Engineer: The target is a DUF4365 domain-containing protein from Verrucomicrobiota.

Target sequence: MVEVQFHGFTFEKWVRDTIFGGYQGDYMQRWDVPPEANICEIIPAKQRGLPVSIKSAKYGSPIGLGDILRQRQIDRPFLMIVGFWCQRVPSEKWFEEIDVAHFSEKTWSTLWGGLTVENLRQIDAVVKNLSEHYSLVRKQAQTWKRTTAEVATSRIVVNPKIDSKSQRRIQCSLPFDEFWRQVGRVPVQQAHPKLFGRDFPNPIRSSSRTFN

Starting minibinder: MINISKEELKEALLDKFGDFLDGIDGDLLDEILDDALEFIQEMGSFDALKEAMSEWVDYLQYAEFEGEDEKMSDEEKRRVFRRLLERERRRQR

Analyst: All structures and binding changes here are computed predictions, not measurements.

Engineer: The first step is G26E, in the binder's helix 2, where glycine grazes target D163, K165 and S166. What is the net effect on binding?

Analyst: Essentially none is predicted, so the starting sequence remains the working design. Glutamate hydrogen-bonds to target S164 but sits near negative D163, which may cancel the benefit.

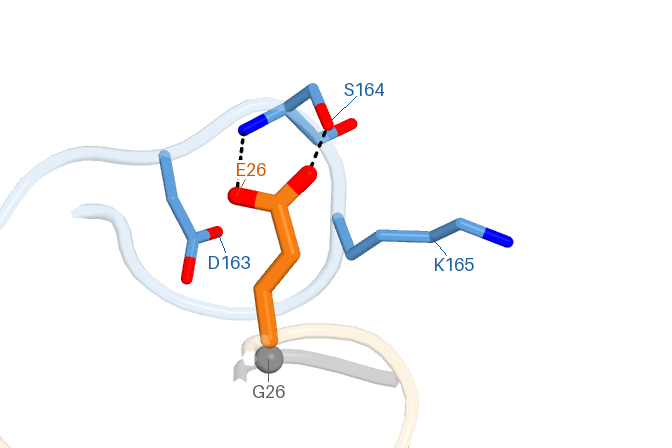
G26E beside target D163, S164 and K165, with the old side chain gray, the new one orange and target residues blue. The close-ups each come from a single predicted structure, whose polar contacts are dashed; some don't hold up in repeat predictions, and the text doesn't count them.

Engineer: D58, in helix 3, forms a salt bridge with target K93. What happens if we go with D58W?

Analyst: Predicted binding improves, and we keep W58. It hydrogen-bonds to the target's P90 backbone and rests against E92, K93, I204, R205 and S206. Covering that much surface probably outweighs the lost charge pair.

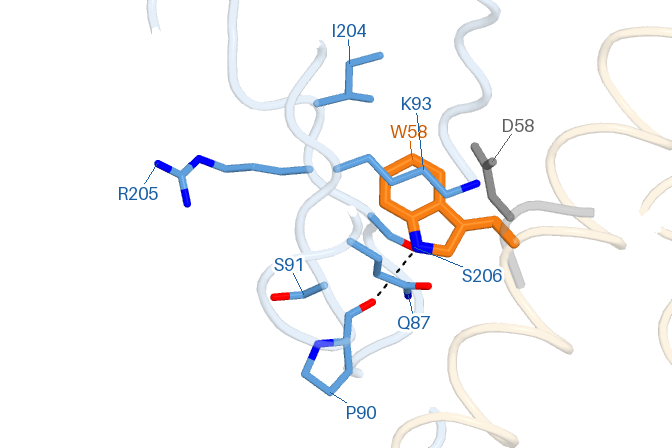
D58W with target P90, K93 and I204 to S206.

Engineer: E8, in helix 1, skims target M28, while E55, in helix 3, contacts target F6, H7 and G8. Would ordering E8L with E55W give me a better binder?

Analyst: No, a predicted equivalent, so neither stays. Leucine settles against M28, but tryptophan loses the H7 contact and a hydrogen bond to G8's backbone, possibly an even trade.

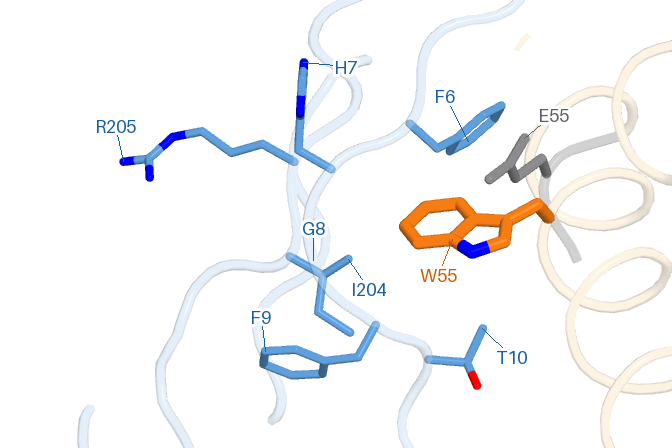
E55W near target F6, H7 and G8.

Engineer: D15, in helix 1, pairs with target K55 and R70, and E55 still lies along target F6 to G8. Which binds more tightly, D15E with E55D or the working design?

Analyst: They look equivalent in the model, so we keep the working design. E15 retains both salt bridges and hydrogen-bonds to target Q71, while D55 retains the G8 backbone bond. Preserving the charges probably softens both changes.

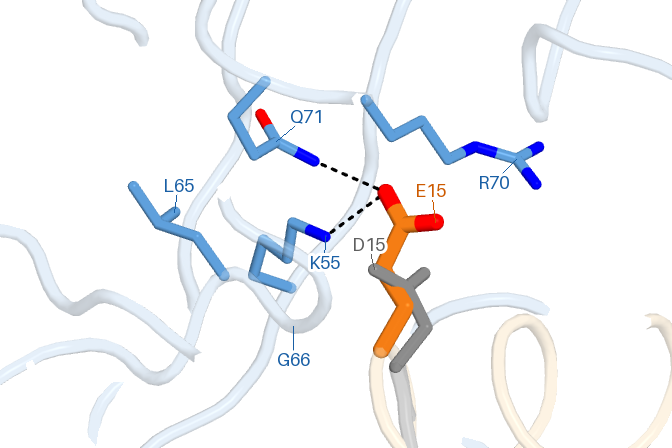
D15E with target K55, R70 and Q71.

Engineer: K10, in helix 1, hydrogen-bonds to the target's S166 backbone, and R87, in helix 4, leans on target F6. How do K10Q and R87E together alter recognition?

Analyst: Predicted recognition improves, and both carry forward. Q10 hydrogen-bonds to target Q167, while binder E87 and E55 both gain salt bridges to target R209. Less positive charge plausibly suits these basic surroundings, though neither mutation can be credited separately.

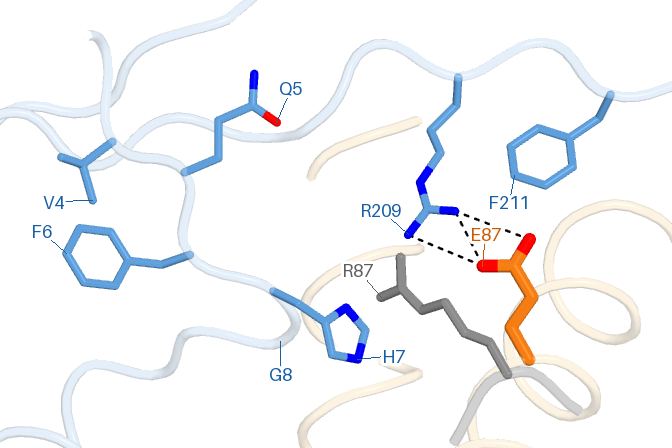
R87E with target F6, R209 and F211.

Engineer: E8 now rests on target M28, and D15 pairs with target K55 while close to target D32. What is the net effect of E8K plus D15Q?

Analyst: A predicted loss, so both are dropped. K8 finds no stable partner. Q15 hydrogen-bonds to target K55 and R70 but cannot form a salt bridge. Losing that charge pair may hurt, although K8 could also be responsible.

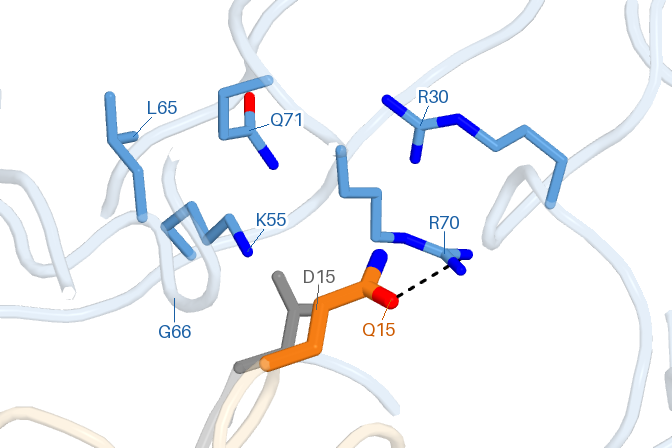
D15Q with target K55 and R70.

Engineer: In helix 1, E11 pairs with target R70 beside target D67, and D22 touches target K161 and pairs with target R169. What happens with E11T and D22H?

Analyst: Modelled binding gets weaker, and we keep neither. Threonine hardly reaches the target. Histidine touches K161 and hydrogen-bonds to target Q171, which probably cannot repay the salt bridges lost at both positions.

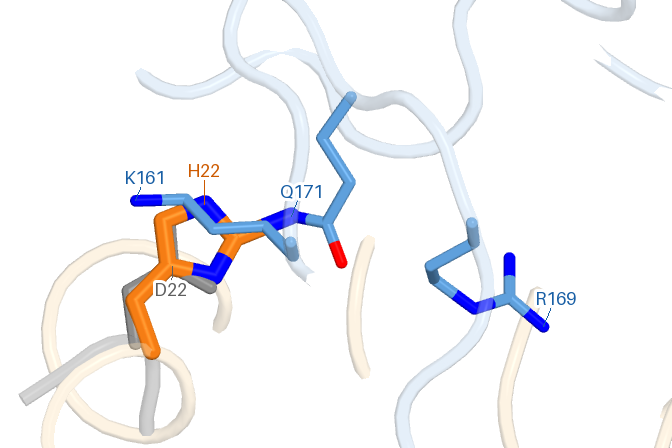
D22H with target K161, R169 and Q171.

Engineer: E88, in helix 4, hydrogen-bonds to target H7. Would E88Y give me a better binder?

Analyst: Yes, by prediction, and it joins the working design. Tyrosine hydrogen-bonds to the target backbone at H7 and G8. Its long, rigid side chain may place a hydroxyl well for that loop.

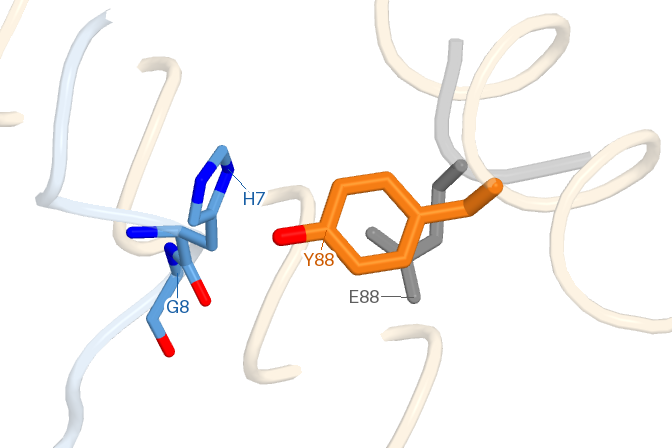
E88Y with target H7 and G8.

Engineer: L14, in helix 1, lies against target R169, and G26 still grazes the target's D163 loop. Which binds more tightly, L14F with G26E or the working design?

Analyst: The variant is predicted to, so both stay. F14 spreads across target Q167, R169 and Q171, offering a flat face to their long side chains. E26 again hydrogen-bonds to target S164. G26E alone was neutral in an earlier design, which points toward F14 without establishing it.

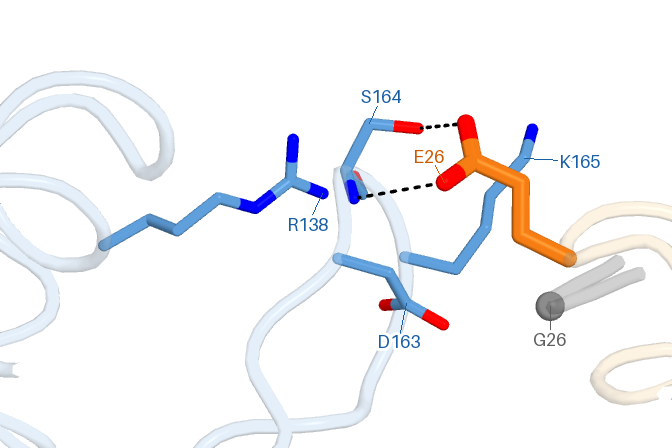
G26E with target D163, S164 and K165.

Engineer: K50, in helix 3, pairs with target E12 near target R16, and W58 covers target K93 and I204 to S206. How do K50M and W58D alter recognition?

Analyst: Predicted recognition worsens sharply, so both are discarded. Methionine touches target F9 but gives up the E12 salt bridge. Aspartate pairs with K93 and touches target F6, yet leaves I204 to S206. Either loss could matter.

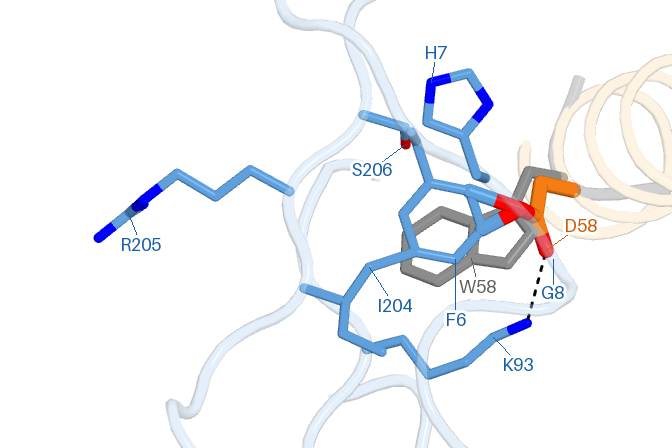
W58D with target F6, K93 and I204 to S206.

Engineer: F46, in helix 3, sits against target Y27, and R83, in helix 4, against target F211. What is the net effect of F46M plus R83E?

Analyst: No net change is expected, and neither is kept. Each replacement touches the same aromatic ring as before, suggesting these contacts tolerate different side chains.

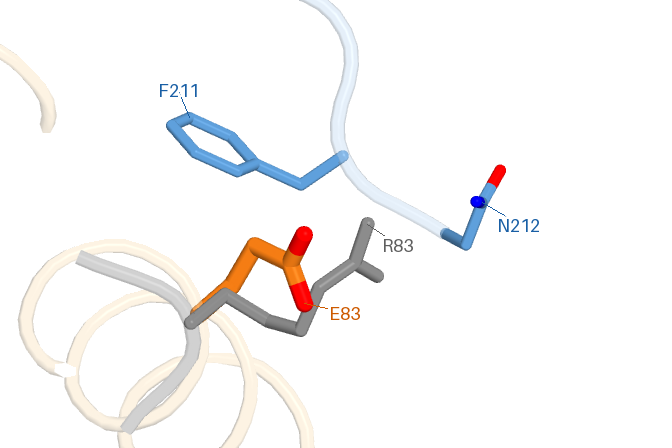
R83E beside target F211 and N212.

Engineer: What happens with W58D alone, replacing the ring that lies on target K93 and I204 to S206?

Analyst: Predicted binding gets much weaker, so W58 stays. Aspartate offers only the K93 salt bridge. This isolates position 58: losing the ring's broad contact could explain the earlier large drop even without K50M.

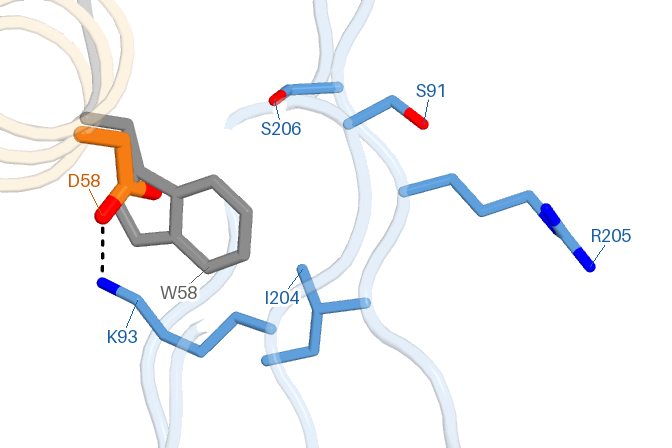
W58D with target K93, I204, R205 and S206.

Engineer: And F46M alone, where phenylalanine meets target Y27? Would that give me a better binder?

Analyst: No, an equivalent one in the model, so F46 remains. Methionine also rests on Y27, so a hydrophobic partner seems sufficient, aromatic or not.

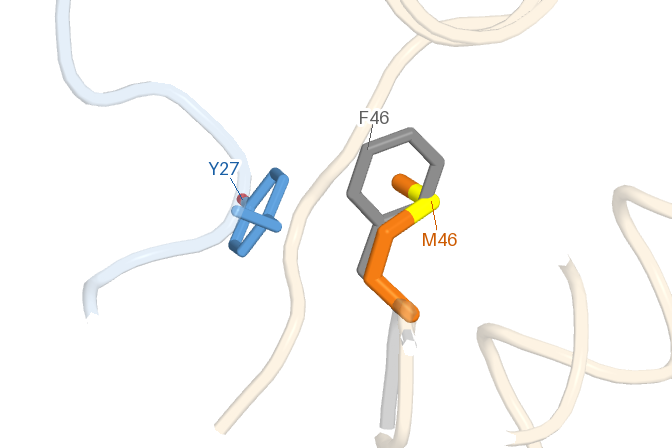
F46M against target Y27.

Engineer: E51, in helix 3, touches target G8. Which binds more tightly, E51G or the working design?

Analyst: They come out level in the prediction, and we keep E51. Glycine scarcely reaches G8, suggesting the glutamate contributes little.

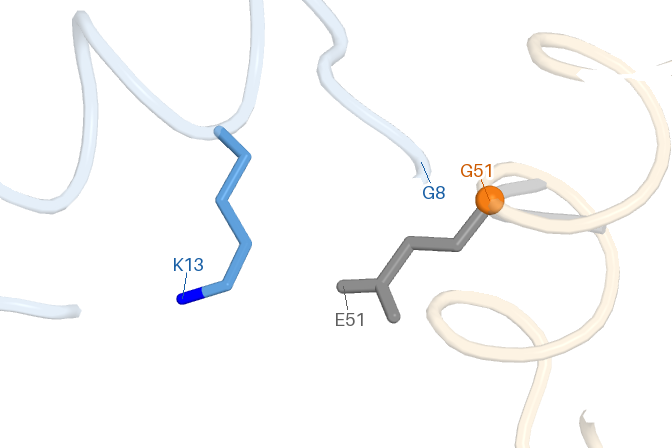
E51G near target G8 and K13.

Engineer: K50 still pairs with target E12, close to target R16. How does K50E alter recognition?

Analyst: It is predicted to worsen, so lysine stays. Glutamate touches target T10 but puts negative charge beside E12, probably turning attraction into repulsion. Binder K16 also loses its hydrogen bond to the target's I54 backbone.

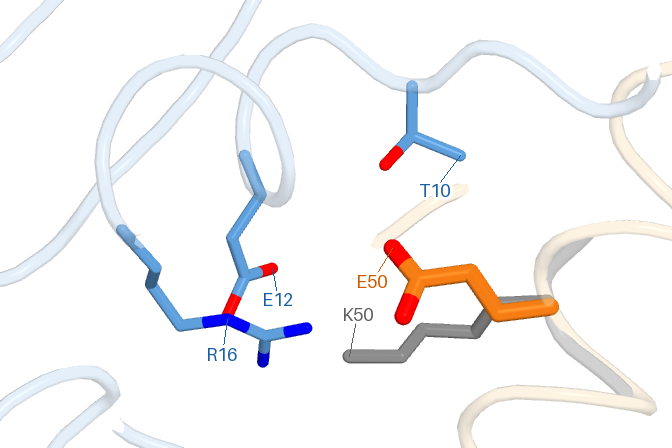
K50E with target T10, E12 and R16.

Engineer: V80, in helix 4, rests on target F211. What is the net effect of V80L?

Analyst: A predicted loss, so valine stays. Leucine still touches F211, and the contacts offer no clear explanation.

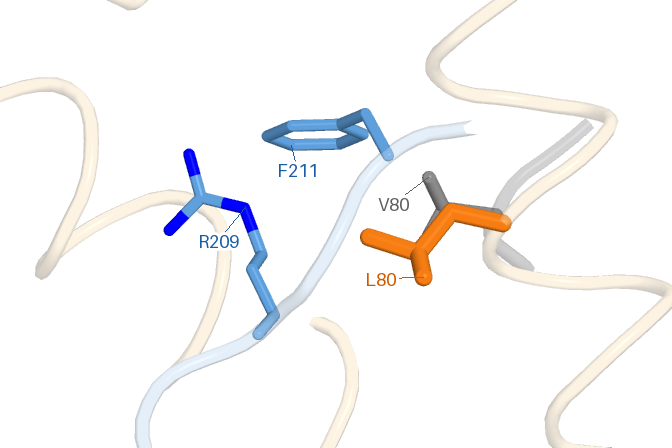
V80L near target R209 and F211.

Engineer: Which design is best overall?

Analyst: The one carrying K10Q, L14F, G26E, D58W, R87E and E88Y. It is predicted to bind far better than the start, with a confidently modelled interface.

Final sequence: MINISKEELQEALFDKFGDFLDGIDEDLLDEILDDALEFIQEMGSFDALKEAMSEWVWYLQYAEFEGEDEKMSDEEKRRVFRRLLEEYRRRQR

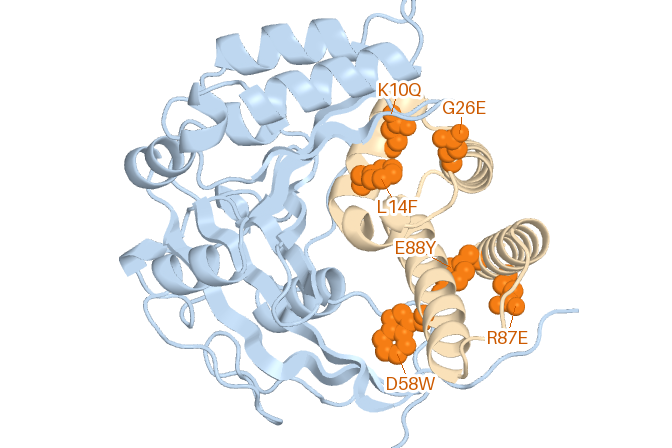
The final complex, with the target pale blue, the binder pale orange and side chains that differ from the start as orange spheres.

Engineer: What does this target want from a binder?

Analyst: Most clearly, the predictions favor tryptophan at binder position 58, covering target K93 and I204 to S206. They also favor tyrosine at 88 for the target's G8 backbone, lysine at 50 opposite target E12, and valine at 80 against target F211.

Evidence from paired mutations is less certain, but supports phenylalanine at binder position 14 over target R169 and glutamine at 10 beside target Q167. It also supports acidic residues at binder positions 11, 15, 22 and 87, facing the target's R70, K55, K161 and R209.

Binder positions 26, 46, 51 and 83 appear tolerant of the substitutions tried. The predictions argue against aspartate at 58, glutamate at 50, leucine at 80, and stripping the acidic residues from helix 1.